A binder for this site has to cover a mixed surface, where the hydrophobic side chains of a helix lie among charged ones and a nearby strand offers backbone groups for hydrogen bonding. The chemical problem is to bury the nonpolar parts without stranding the polar ones. The target is a DUF3343 domain-containing protein from Clostridia, possibly one domain of it, and the binder is a nanobody.

Target sequence: MNRLIIKVGSVTFALKARDILSARNIRSFVRKTPNPSKGEGCGYSLVVPNATESVIGVLRLSGIEILETQWEK

Starting nanobody: QVQLVETGGGLVQPGGSLKLSCAASGSISSFGLLGWYRQAPGKQRELVATMDSRGSTVSEDSVKGRFTISRDNAKNTVYLQMNSLKPEDTAVYYCNAERIDGPIVQYWGQGTQVTVSS

In silico complex, binder last:
């Protein structure tokens, strides 16, 4: 199962991103980043099951800053 | 490294059409997102439309139904077809290509001016 993991800079961005995707009927979950980047406290990621890359475009249109993305099976 | 060069801008009357082209110096098929942004004088650059590697598109509400992003992988070219142009579409239009597996990496063109005026 392909999951898109979207690293964001705060829990606030993660929750906003989840709500934006929910409004478009796209299921997602907020998760703590297991290995946070340097200089960041707790890291947060949005996990999007069965995603396509277009999810990133949706979030950018809504002003969500995205730091990294990763595909996870 | 890829270089992006936009063409097709110009002066057009309200209600008119333009087709922008973005020629890439290398393959565009490897990018996760291809897109067009615009920047009007005194405003921040804003996303207009994106296309993912499968051809799915996302566009800004104010251009839906009027602008269409497309591509030709054989020519390494991205297009923006702009119909029903309005004065508020006046801006410099930028082509963007994005690698999205890992840290975000974006490539930008130099921009092409679109002016919609009577």
């Amino acid at each position: 199962m392909n999951r898109l993991i979207i690293k964001v800079g705060s829990v606030t961005f993660a929750l906003k991103a989840r709500d934006i995707l929910s409004a478009r009927n796209i299921r997602s979950f907020v998760r703590k980043t297991p290995n946070p980047s340097k200089g960041e406290g707790c890291g947060y990621s949005l996990v999007v099951p069965n995603a396509t890359e277009s999810v990133i475009g949706v979030l950018r249109l809504s002003g969500i800053e995205i730091l990294e993305t990763q595909w996870e099976k | 490294q890829v270089q992006l060069v936009e063409t097709g801008g110009g002066l057009v009357q309200p209600g008119g059409s333009l087709k922008l082209s973005c020629a890439a110096s290398g393959s565009i098929s490897s990018f996760g997102l291809l897109g067009w942004y615009r920047q009007a004088p005194g405003k921040q650059r804003e996303l207009v439309a994106t296309m993912d590697s499968r051809g799915s598109t996302v566009s800004e509400d104010s251009v839906k139904g009027r602008f269409t992003i497309s591509r030709d992988n054989a020519k390494n070219t991205v297009y923006l077809q702009m119909n029903s142009l309005k004065p508020e579409d006046t801006a410099v239009y930028y082509c963007n290509a994005e690698r999205i597996d890992g840290p975000i990496v974006q490539y930008w063109g130099q921009g092409t001016q679109v002016t919609v005026s009577s």

All structures and binding effects here are computed predictions, and none is an experimental finding. Numbering runs sequentially along each chain, without an antibody scheme. Each step modifies the template, meaning the best design so far, and is judged against it. Substitutions are always in the binder, and target residues are marked as such.

## Step 1: G32K/L33A/E98Y

What G32K/L33A/E98Y does, basically, is reduce predicted binding sharply. In the template, CDR1 residue G32 grazes target E53, its neighbour L33 packs against target E53 and I56, and E98 in CDR3 forms a salt bridge with target R60. The variant has no reliable pose. Alanine offers less packing surface and tyrosine has no negative charge, but this step cannot divide the blame among three substitutions.

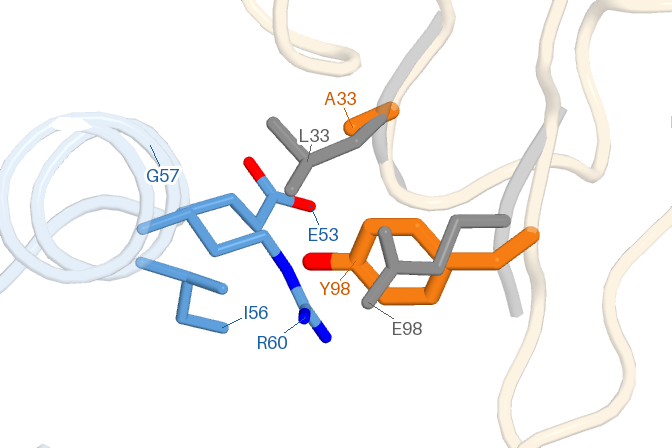
E98Y and L33A laid onto the template's pose near target E53, I56, G57 and R60, with old side chains gray, new ones orange and target residues blue. Each close-up shows one of several predicted models, with close polar atoms joined by dashes; some don't hold up in repeat predictions, and the text doesn't count them.

## Step 2: E98Y

With E98Y alone, the binder's hold on the target is expected to loosen greatly. Again the complex cannot be modelled with confidence. Losing the salt bridge to target R60 is the likely cause, although the ring's bulk may contribute. This substitution would suffice to explain step 1, which leaves G32K and L33A unjudged.

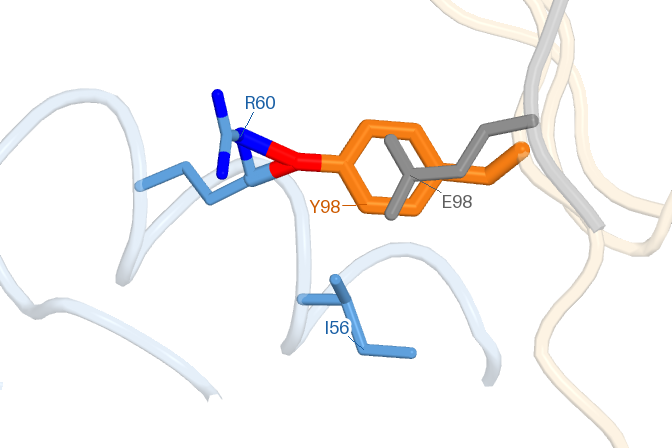
E98Y with target I56 and R60.

## Step 3: D52Y

D52Y probably makes a worse binder, according to the prediction. D52 in CDR2 sits close to the like charge of target E53, but it also packs against target E53 and S54 and hydrogen-bonds to the S54 backbone. Tyrosine removes the charge, yet yields no dependable pose. The short side chain's fit and hydrogen bond may be worth more than relief from repulsion.

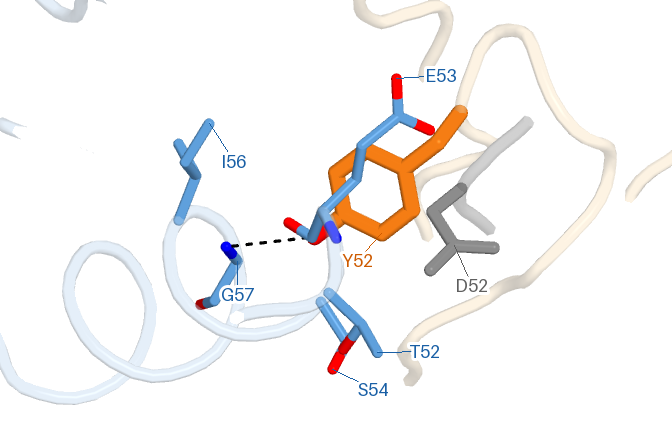
D52Y with target T52, E53, S54, I56 and G57.

## Step 4: D52E

The predicted effect of D52E on binding is strongly negative. Glutamate keeps the charge and adds just one methylene, but no convincing pose emerges. Together with step 3, this suggests that reach matters: a longer side chain may be unable to meet the backbone of target S54 as aspartate does.

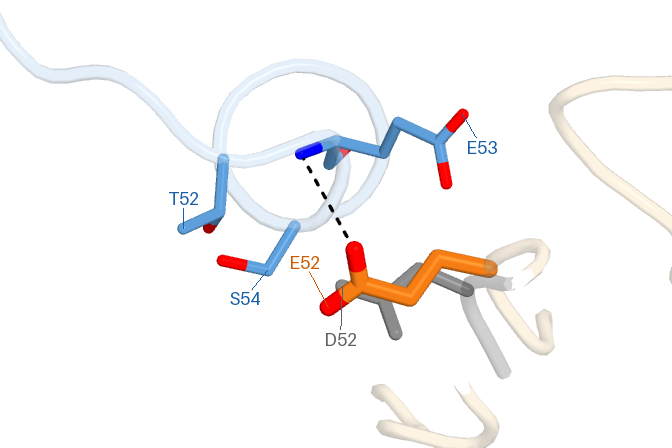
D52E with target T52, E53 and S54.

## Step 5: G32N/D101S

G32N/D101S leaves predicted binding essentially as it was. N32 packs against target E53 and hydrogen-bonds to it, where glycine hardly reached. In CDR3, S101 brushes target T69 and W71, much as aspartate did. Meanwhile I100 loses its packing on target I56, and P103 its packing on target E68. Gains and losses may cancel, and the template is unchanged.

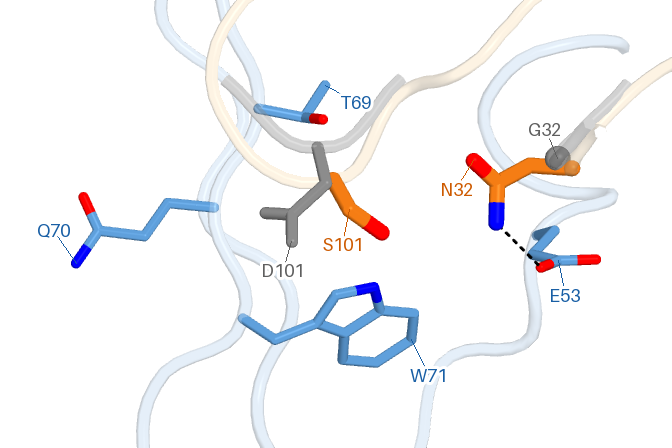
D101S and G32N with target E53, T69, Q70 and W71.

## Step 6: I100E

Once I100E is present, the modelled hold loosens. I100 in CDR3 packs against target E53 and I56, and its backbone hydrogen-bonds to target T69. The variant cannot be placed confidently. A carboxylate plausibly suits neither side-chain neighbour, since one is acidic and the other hydrophobic.

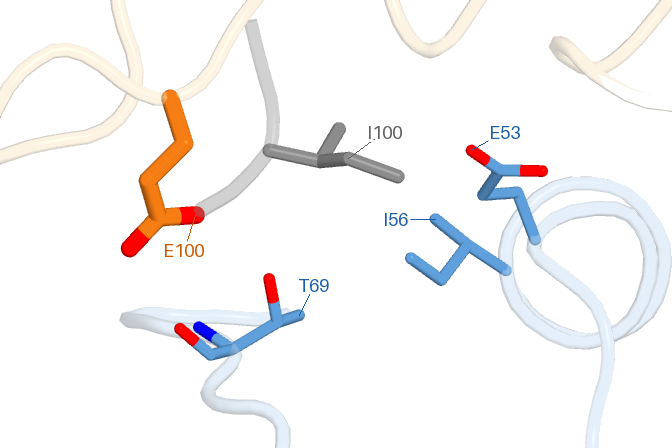
I100E laid onto the template's pose near target E53, I56 and T69.

## Step 7: D52N/S59L/Q106Y

D52N/S59L/Q106Y is probably a much worse binder in the model. S59 in CDR2 and Q106 in CDR3 only skim target L61 and R60, respectively, whereas D52 is closely engaged. The variant lacks a trustworthy pose. Asparagine matches aspartate in size but differs in charge and hydrogen bonding, which makes it a suspect, though it is not isolated here.

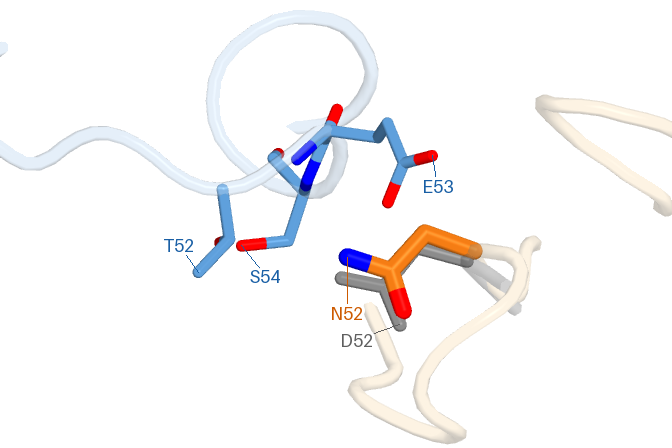
D52N laid onto the template's pose near target T52, E53 and S54.

## Step 8: S59G/G102P

The computed effect of S59G/G102P on binding is heavily negative. G102 in CDR3 makes a backbone-to-backbone hydrogen bond with target T69, and no reliable pose survives the change. Proline lacks an amide hydrogen and restricts the loop, so it could disrupt pairing with the strand. Glycine at 59, where serine scarcely meets target L61, might also destabilize CDR2.

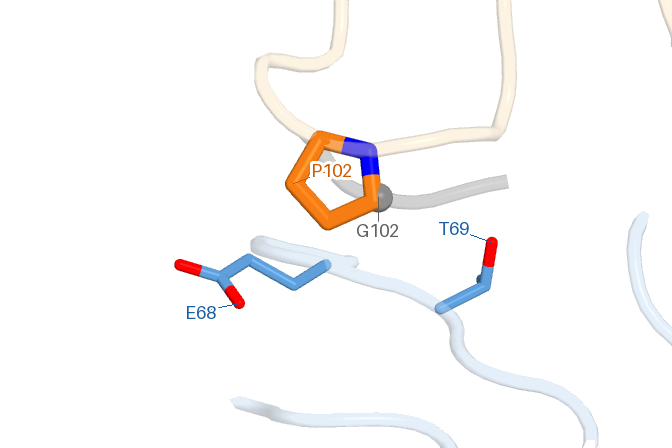
G102P with target E68 and T69.

## Step 9: L33V/V58M/P103L

What L33V/V58M/P103L does is cut predicted binding severely. All three original residues pack against the target: L33 on E53 and I56, binder V58 in CDR2 on target V58 and L61, and P103 on target E68. The replacements are nonpolar too, yet the pose becomes uncertain. Shape seems to matter beyond hydrophobicity, although no single substitution can be blamed.

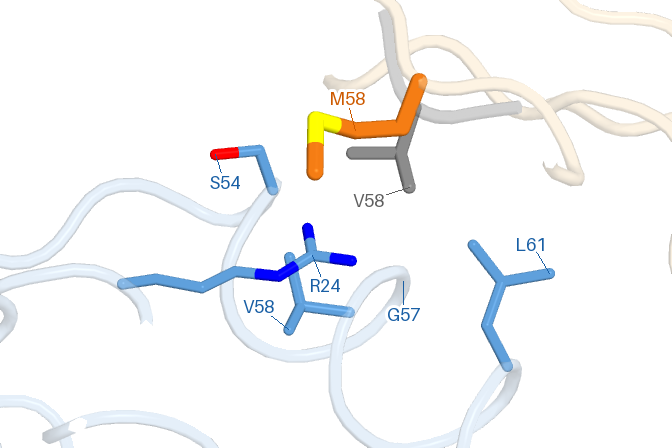
V58M laid onto the template's pose near target R24, S54, G57, V58 and L61.

## Step 10: G32Q

With G32Q in place, the hold is predicted to stay about the same. Glutamine packs against target E53, which glycine only grazed, while P103 loses its packing on target E68. As in step 5, an amide at position 32 adds contact without evident benefit. The starting design remains the template.

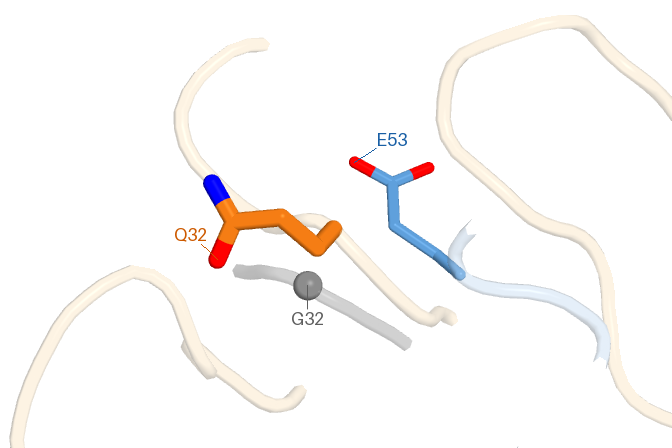
G32Q with target E53.

## Step 11: S56I/I100L

S56I/I100L is predicted to be a better binder. In CDR2, S56 hardly meets target S54, whereas isoleucine packs against both target T52 and S54. L100 keeps the packing on target E53 but loses that on target I56, along with the backbone hydrogen bond to target T69. The contacts point to the added packing at binder position 56, though neither substitution is tested alone. Both enter the template.

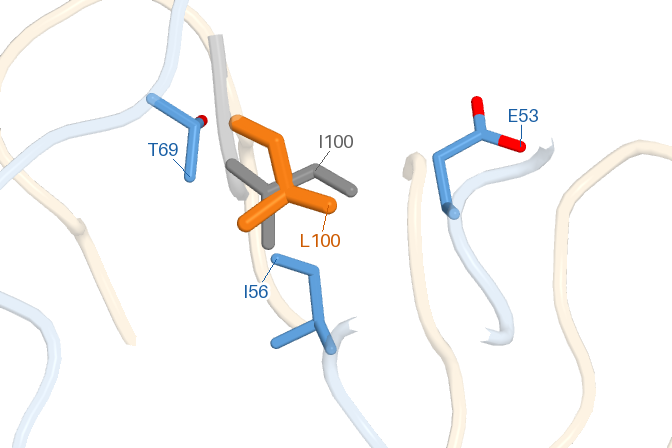
I100L with target E53, I56 and T69.

## Step 12: D101G/G102A/I104V

The modelled effect of D101G/G102A/I104V on binding is positive. CDR3 now meets the target strand differently. G101 hydrogen-bonds through its backbone to target T69, which aspartate only brushed. A102 gives up glycine's bond to T69 and packs against target E68. Where I104 packed on target I66 and E68, V104 packs on L67 and E68 and pairs with the L67 backbone.

Elsewhere, binder S53 gains a backbone hydrogen bond to target E53, and binder V58 gains packing on target G57. L33 loses its packing on target E53, and binder D52 and R54 lose contacts with target T52. Better backbone pairing plausibly outweighs these losses, perhaps helped by glycine's flexibility. All three substitutions are carried forward, with the credit undivided.

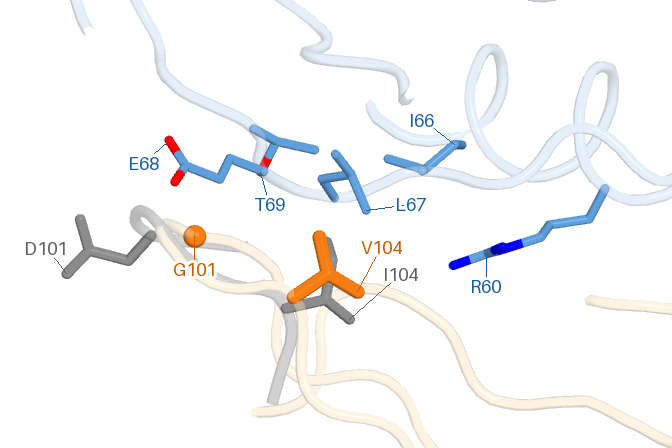
I104V and D101G with target R60, I66, L67, E68 and T69.

## Step 13: D52K/V104L

D52K/V104L lowers predicted binding drastically. Lysine might seem a natural partner for target E53, but the variant has no credible pose. Its length could forfeit aspartate's hydrogen bond to target S54, consistent with steps 3 and 4. Leucine could also disturb the fit of position 104 against target L67 and E68, so the cause stays open.

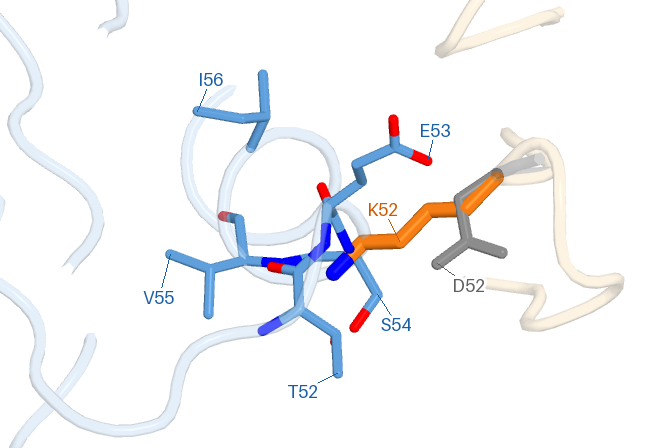
D52K laid onto the template's pose near target T52, E53, S54, V55 and I56.

## Step 14: S59L

Given S59L, the binder's hold is expected to remain roughly unchanged. Serine skims target L61, and leucine only skims target R24 and L61, apparently too distant to bury much surface. It is not kept. This tolerance shifts suspicion in step 7 toward D52N or Q106Y, although the template has since changed.

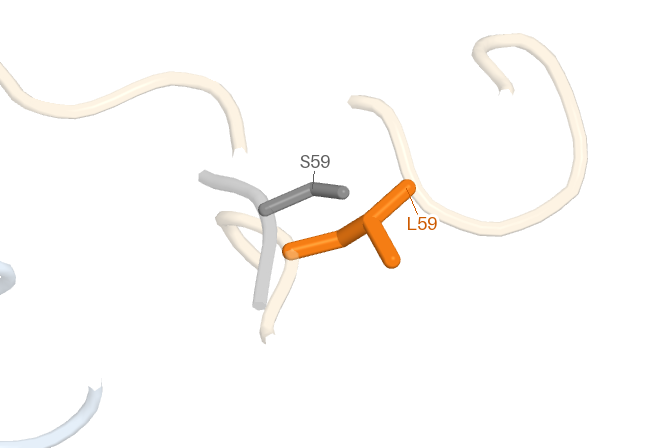
S59L, with no target residue close enough to be drawn.

## Step 15: A102R

A102R probably gives a better binder, by the model's account. Arginine retains alanine's packing on target E68 and adds a salt bridge to it, while also packing against and hydrogen-bonding to target Q70. Alternate residues of a strand face the same way, so one long, positive side chain can plausibly serve both. R102 joins the template.

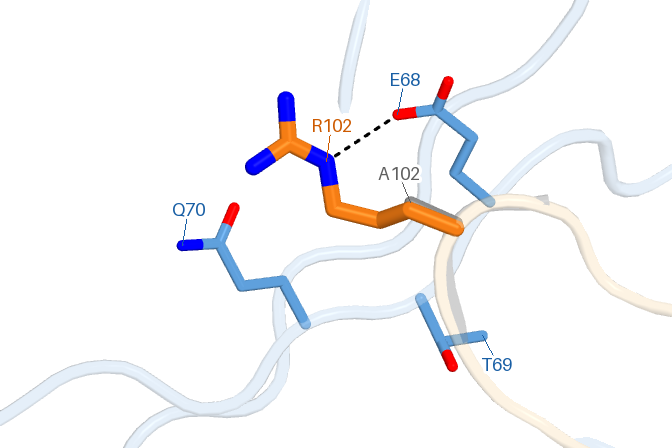
A102R with target E68, T69 and Q70.

## Step 16: V104N

The predicted effect of V104N on binding is negative. Asparagine keeps the backbone pairing with target L67 and the packing on E68, and adds hydrogen bonds to target T69, but it no longer packs on L67. G101 loses a hydrogen bond to T69, and contacts along the helix shift in both directions. The new polar bonds apparently fail to repay the lost hydrophobic contact, so valine stays.

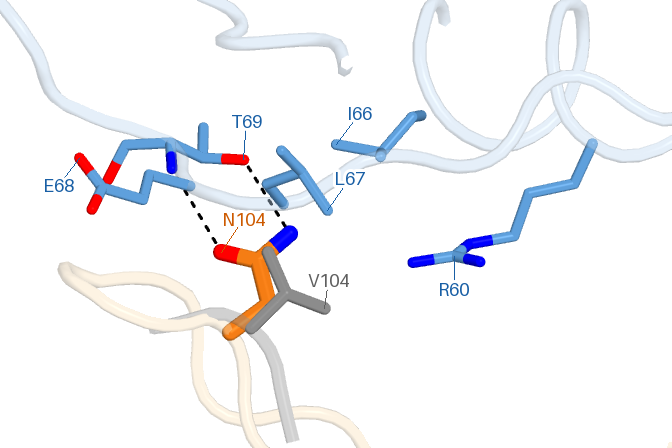
V104N with target R60, I66, L67, E68 and T69.

## Step 17: R102T

What R102T does is weaken predicted binding. Threonine still packs against target E68, but the salt bridge and the contacts with target Q70 disappear. This mirrors step 15 and supports the inference that arginine's charge and reach provide the benefit.

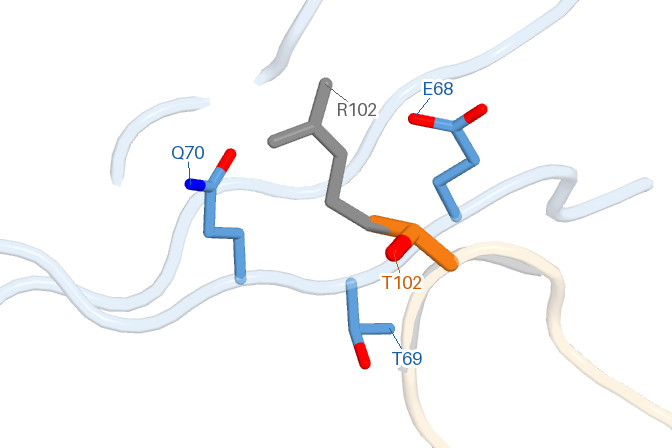
R102T with target E68, T69 and Q70.

## The resulting design

The best design comes from step 15 and carries S56I/I100L/D101G/G102R/I104V. It is predicted to bind far better than the start, with a confidently modelled interface.

Final nanobody: QVQLVETGGGLVQPGGSLKLSCAASGSISSFGLLGWYRQAPGKQRELVATMDSRGITVSEDSVKGRFTISRDNAKNTVYLQMNSLKPEDTAVYYCNAERLGRPVVQYWGQGTQVTVSS

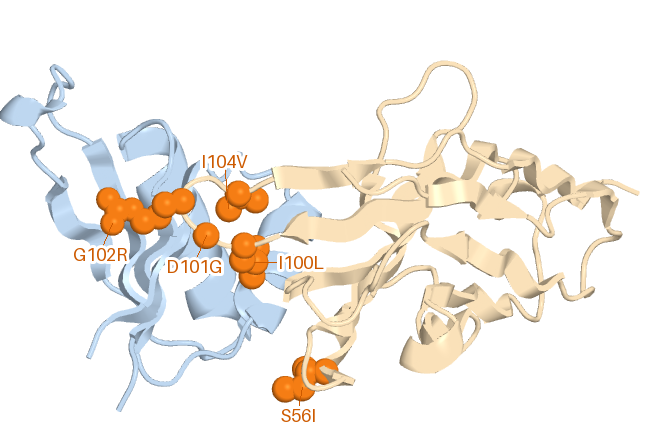
The whole final complex, with the target pale blue, the binder pale orange and side chains that differ from the start as orange spheres.

Along the target helix, the predictions favor keeping E98 opposite target R60 and a short aspartate at binder position 52 for the backbone of target S54, with binder S53 hydrogen-bonding to target E53. Nonpolar side chains surround these polar contacts. L33 and L100 cover target I56, framework L47 meets target R60 and L61, binder V58 lies on target G57, V58 and L61, and binder I56 rests on target T52 and S54.

Along the strand, they favor backbone pairing from G101 to target T69 and from V104 to target L67, with valine's nonpolar packing intact and a long, positive residue at 102 reaching target E68 and Q70. They disfavor larger residues at binder position 52, tyrosine at 98, an acid at 100, asparagine at 104 and, less certainly, proline at 102. Amides at 32 and leucine at 59 bring no predicted gain.